Student: A tyrosine on a helix sits amid the site this nanobody covers on the phosphocarrier protein HPr from Collinsella.

The target sequence is: MVEFTKTIKDPLGLHARPVALLYDIIAKHRSDVSVSIGDRHTDGRDVIGLMALCGECGEDIVFRVSGVDEASCVTSIRNLSL

The starting nanobody is: QLQLQESGPGLVKPSETLSLTCTVSGGSTDWSKYLWGWIRQPPGKGLEWIGHIRGGDDTYYNPSLENRVTISVDTSKNQFSLKLSSVTAADTAVYYCARVLIDPDDGYLEIYRGQGTLVTVSS

How do they meet?

Tutor: All structures and binding outcomes here are computed, not measured. Numbering runs sequentially along each chain, without an antibody scheme. The tyrosine is target Y23, touched by binder L35 in CDR1, H52 in CDR2 and I102 in CDR3. Binder Y60 rests against target D43 and R45, while the nanobody's framework residues I39 and W49 cover target I48.

Student: What does the binder mutation Y60E do in CDR2?

Tutor: It scores above the start and becomes the current lead. Glutamate gives up the ring's contact with target D43 but forms a salt bridge with the positively charged R45 and a hydrogen bond to Y23, which probably explains the gain. Binder W49 also shifts from target I48 toward D43 and R45.

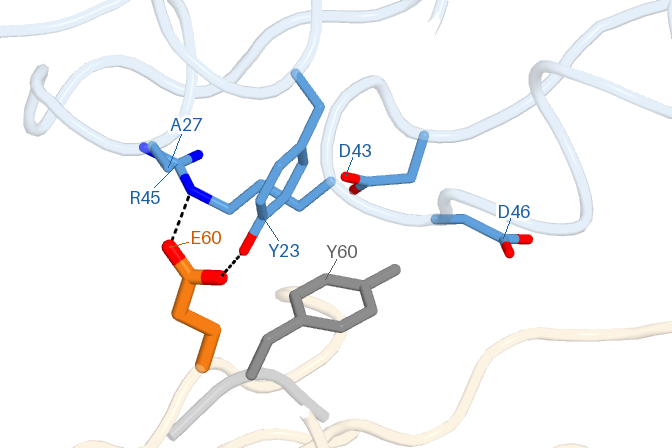
Y60E near target Y23, A27, D43, R45 and D46, with the old side chain gray, the new orange and the target blue. These views use one predicted model apiece and draw its polar contacts as dashes; the text follows the consensus of the predictions, so the two can differ.

Student: And I102V+D106E in CDR3?

Tutor: This design is expected to be a much stronger binder and takes over as the current lead. Valine keeps isoleucine's contacts with target A20 and Y23 and adds V47, whereas either acid at 106 only grazes target R17. Valine may fit better, but the pair cannot show which mutation deserves credit.

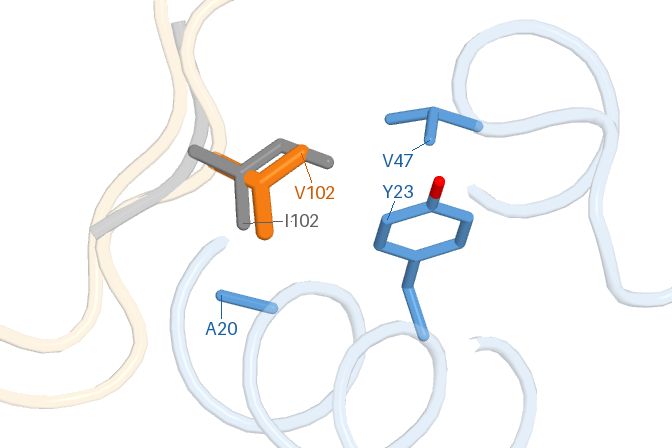
I102V beside target A20, Y23 and V47.

Student: What about P104Y in the same loop?

Tutor: It scores far below the current lead, so proline stays. Proline lies against target L21 and D24, while the tyrosine design has no reliable placement. Extra bulk or lost loop rigidity could be responsible.

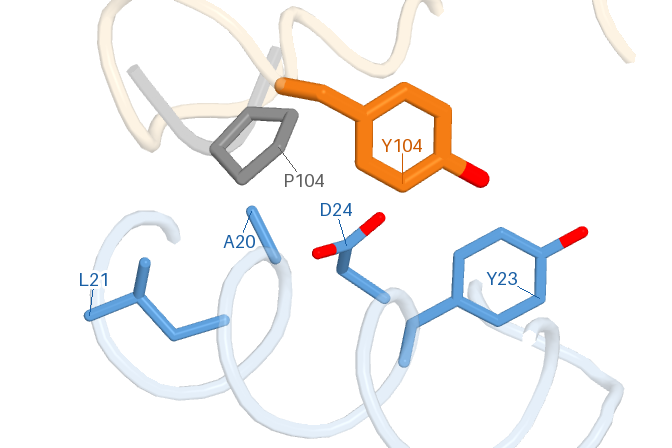
P104Y with target A20, L21, Y23 and D24.

Student: How does L109I fare, further along CDR3?

Tutor: It is expected to be a stronger binder and is carried forward. Both isomers touch the hydrophobic patch of target A16, V19, A20, V47 and M51. The contacts don't explain the gain, though a side chain that branches nearer the backbone may fit more snugly.

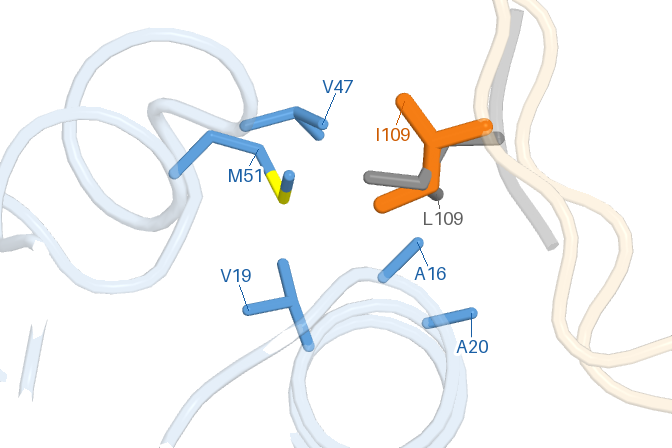
L109I among target A16, V19, A20, V47 and M51.

Student: What happens with D105E?

Tutor: It scores about level with the current lead and is not kept. Either acid at this CDR3 position merely brushes target R17, so the extra length probably has little to act on.

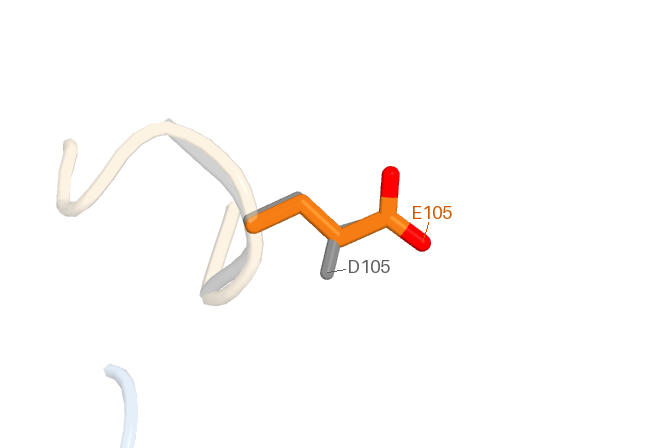
D105E, with no target residue near enough to draw.

Student: And I111P, also in CDR3?

Tutor: Predicted binding is about unchanged, and isoleucine stays. Both residues touch target I48, suggesting that proline's nonpolar ring can supply similar packing.

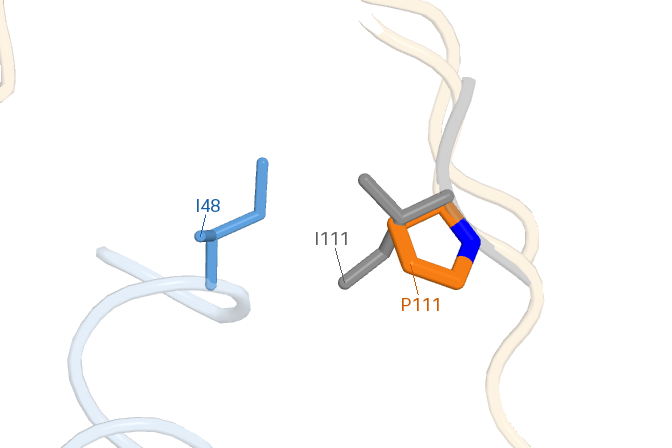
I111P next to target I48.

Student: What does E60Y do in this background?

Tutor: The reversion scores far below the current lead. Tyrosine lies against target D43, R45 and D46, but the salt bridge and the hydrogen bond from 60 to Y23 disappear, as does binder H52's packing against Y23. That argues for the polar contacts of E60, which stays.

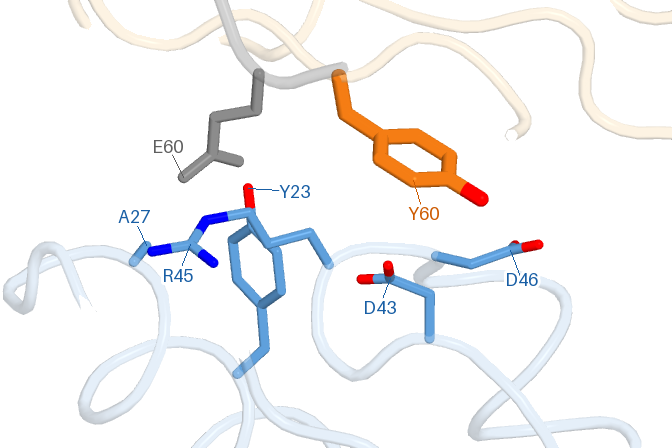
E60Y near target Y23, A27, D43, R45 and D46.

Student: How about L35T in CDR1?

Tutor: This is expected to be a much weaker binder. Leucine leans on target Y23, and with threonine no dependable complex emerges. A shorter, more polar side chain may cover the ring poorly.

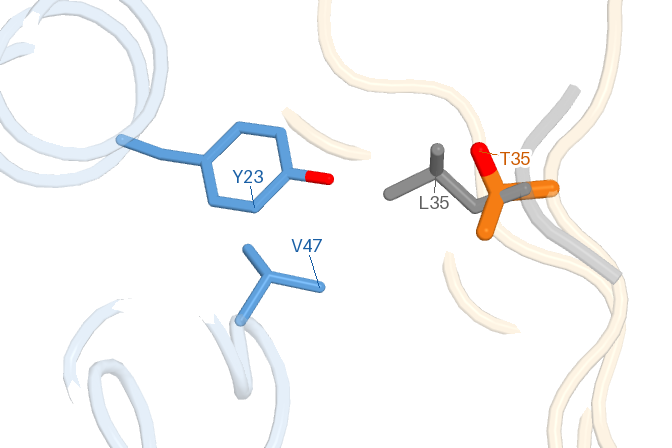
L35T beside target Y23 and V47.

Student: Where does I109F land?

Tutor: It scores far below the current lead. Isoleucine sits on the patch around target V19 and M51, whereas the phenylalanine design's position is uncertain. The ring is hydrophobic too, but may be too large for the space.

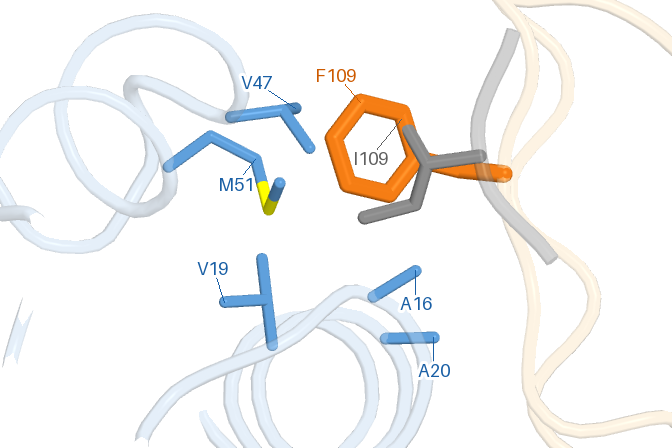
I109F among target A16, V19, A20, V47 and M51.

Student: And V102G?

Tutor: A much weaker binder is expected, with no trustworthy bound arrangement. Glycine removes the side chain that meets target A20, Y23 and V47, probably leaving a gap and loosening CDR3.

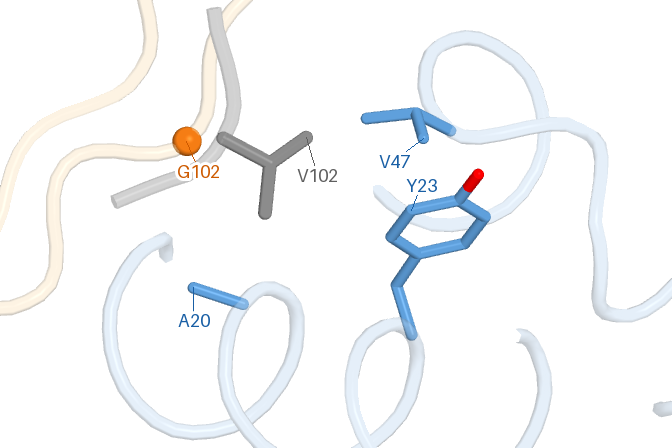
V102G laid onto the earlier design's pose, with target A20, Y23 and V47.

Student: What comes of D105Y?

Tutor: It scores about even with the current lead, which keeps aspartate. Tyrosine also only skims target R17, so neither charge nor size seems to matter much here.

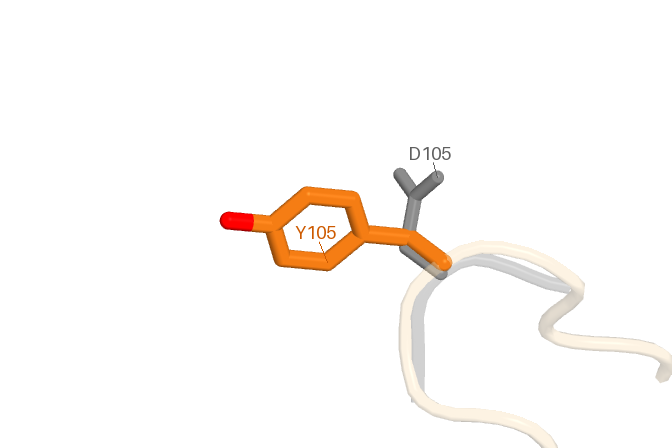
D105Y, with no target residue within drawing range.

Student: What about L35I?

Tutor: That design scores far below the current lead and cannot be placed with confidence. Isoleucine matches leucine in size and hydrophobicity, so the contact with target Y23, or the local fold supporting it, apparently depends on shape.

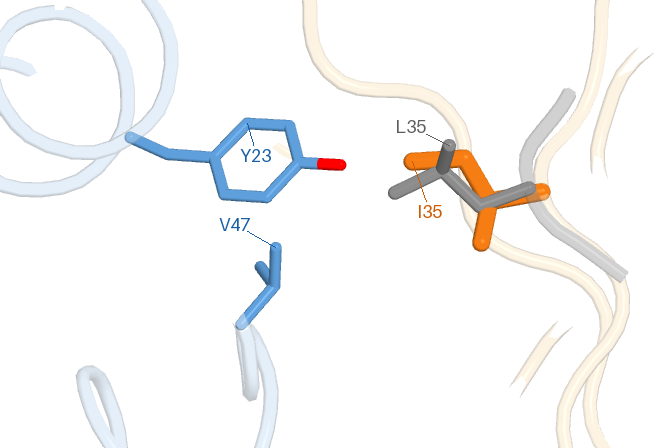
L35I beside target Y23 and V47.

Student: How does E106Q+G107Q turn out in CDR3?

Tutor: It is expected to be a far weaker binder. In the current lead, E106 makes a backbone hydrogen bond to target R17, and G107 scarcely reaches target A16 and R17. Afterward Q106 has no stable contact, while Q107 rests on R17. Lost charge or a changed loop shape could matter, and neither mutation is isolated.

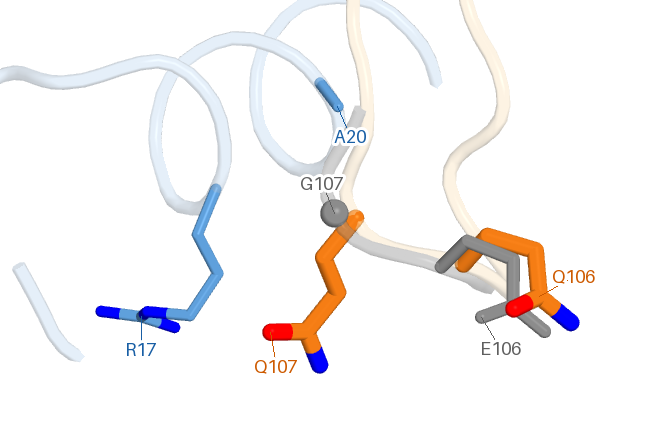
E106Q+G107Q near target R17 and A20.

Student: And V102I by itself?

Tutor: It scores below the current lead. Both residues touch target A20, Y23 and V47, so the contacts offer no explanation. Since binder E106 stays fixed, however, this comparison does favor valine itself, perhaps because isoleucine's extra carbon crowds the site.

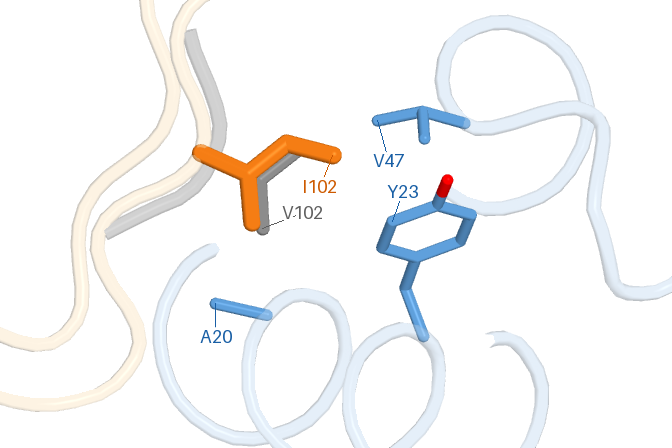
V102I against target A20, Y23 and V47.

Student: What does E60D+I111F give?

Tutor: A design that scores far below the current lead. Aspartate keeps the salt bridge to target R45 but loses the hydrogen bond to Y23, plausibly because it is shorter. F111 still touches target I48, yet binder V100 loses target V47 and I48, and binder I109 loses target A16. Either mutation could be at fault.

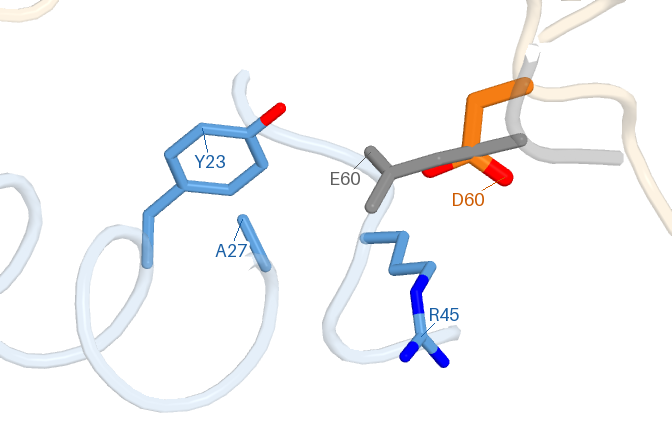
E60D with target Y23, A27 and R45.

Student: How does I109G compare?

Tutor: It scores far below the current lead, and the prediction settles on no convincing complex. Glycine has no side chain to replace isoleucine's contacts with target A16, V19, A20, V47 and M51. Taken with the leucine and phenylalanine results, this suggests that the patch needs filling by a side chain of a particular size and shape.

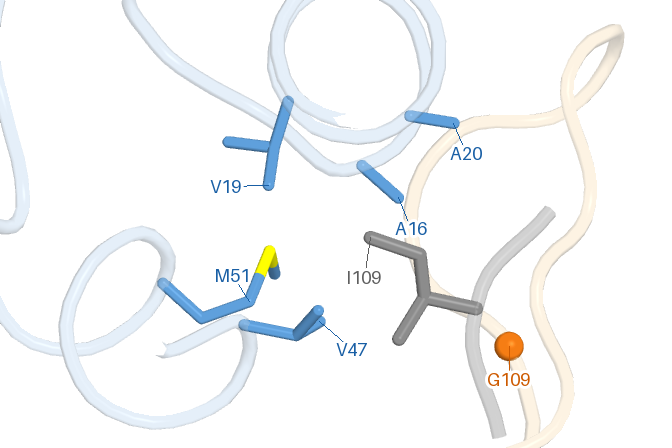
I109G laid onto the earlier design's pose, with target A16, V19, A20, V47 and M51.

Student: What about L35M+Y108F, in CDR1 and CDR3?

Tutor: The pair is expected to make a much weaker binder. Methionine still meets target Y23, and either ring at 108 hardly reaches target A20. These contacts don't account for the drop or assign it to one mutation.

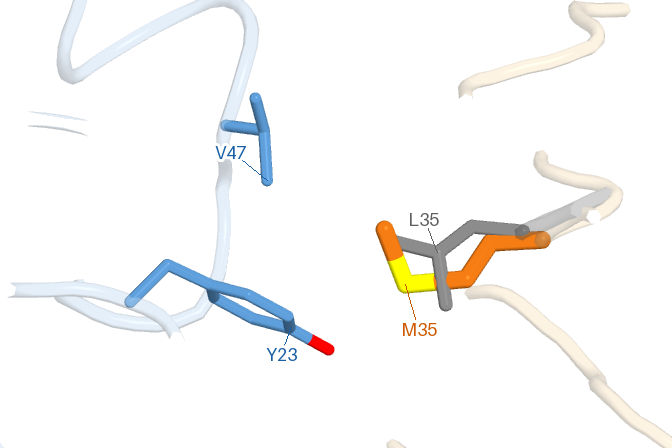
L35M beside target Y23 and V47.

Student: And V102L?

Tutor: Leucine scores far below the current lead's valine. Both contact target A20, Y23 and V47, which leaves the loss unexplained. Leucine is larger and branches farther from the backbone, so it may suit this spot even less than isoleucine, which shares valine's branch point.

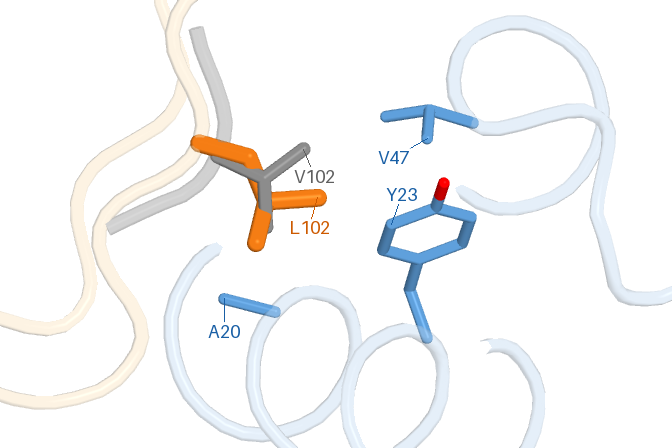
V102L against target A20, Y23 and V47.

Student: What does P104Y do now that the binder carries I109?

Tutor: Again a much weaker binder is expected, and proline stays. Here proline meets target A20, L21 and D24, while the tyrosine design has no well-defined place on the target. The same outcome in both backgrounds suggests that a compact, rigid residue suits this part of the loop.

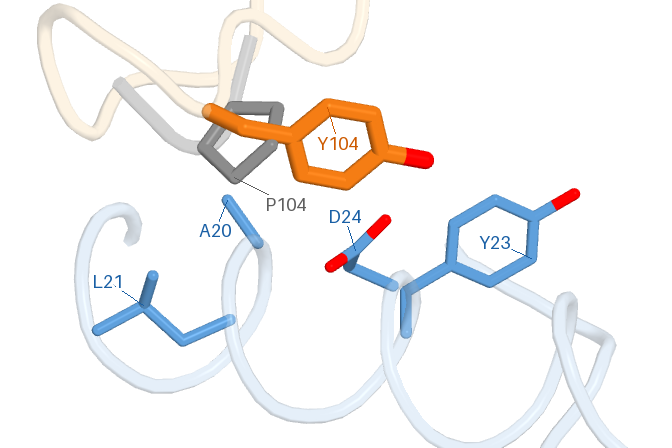
P104Y with target A20, L21, Y23 and D24.

Student: Which design is best overall?

Tutor: The one carrying Y60E+I102V+D106E+L109I. It is expected to be a much stronger binder than the start, and its interface is predicted with confidence.

Its sequence is: QLQLQESGPGLVKPSETLSLTCTVSGGSTDWSKYLWGWIRQPPGKGLEWIGHIRGGDDTEYNPSLENRVTISVDTSKNQFSLKLSSVTAADTAVYYCARVLVDPDEGYIEIYRGQGTLVTVSS

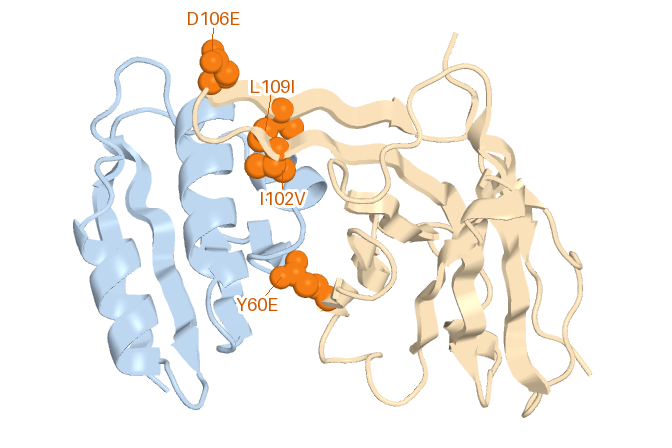
The whole final complex, with the target pale blue, the binder pale orange and the side chains that differ from the start as orange spheres.

Student: So what does this target want from a binder?

Tutor: The predictions favor closely fitted aliphatic side chains from CDR3 on the target's hydrophobic surface. That means valine at binder 102 against target A20, Y23 and V47, and isoleucine at 109 on the patch around target V19 and M51, with proline at 104 beside target L21 and D24. Around target Y23, they favor leucine at binder 35 and glutamate at 60, which reaches both that tyrosine and target R45. Binder H52, I39, W49 and V100 also contribute contacts, but are never varied.

They disfavor glycine at 102 or 109, larger side chains at 102, the aromatic replacements at 60, 104 and 109, and threonine or isoleucine at 35. Binder E106 and G107 are best kept, though the evidence comes from changing them together. There is more predicted freedom at 105, which hardly meets the target, and at 111, where proline does about as well as isoleucine against target I48.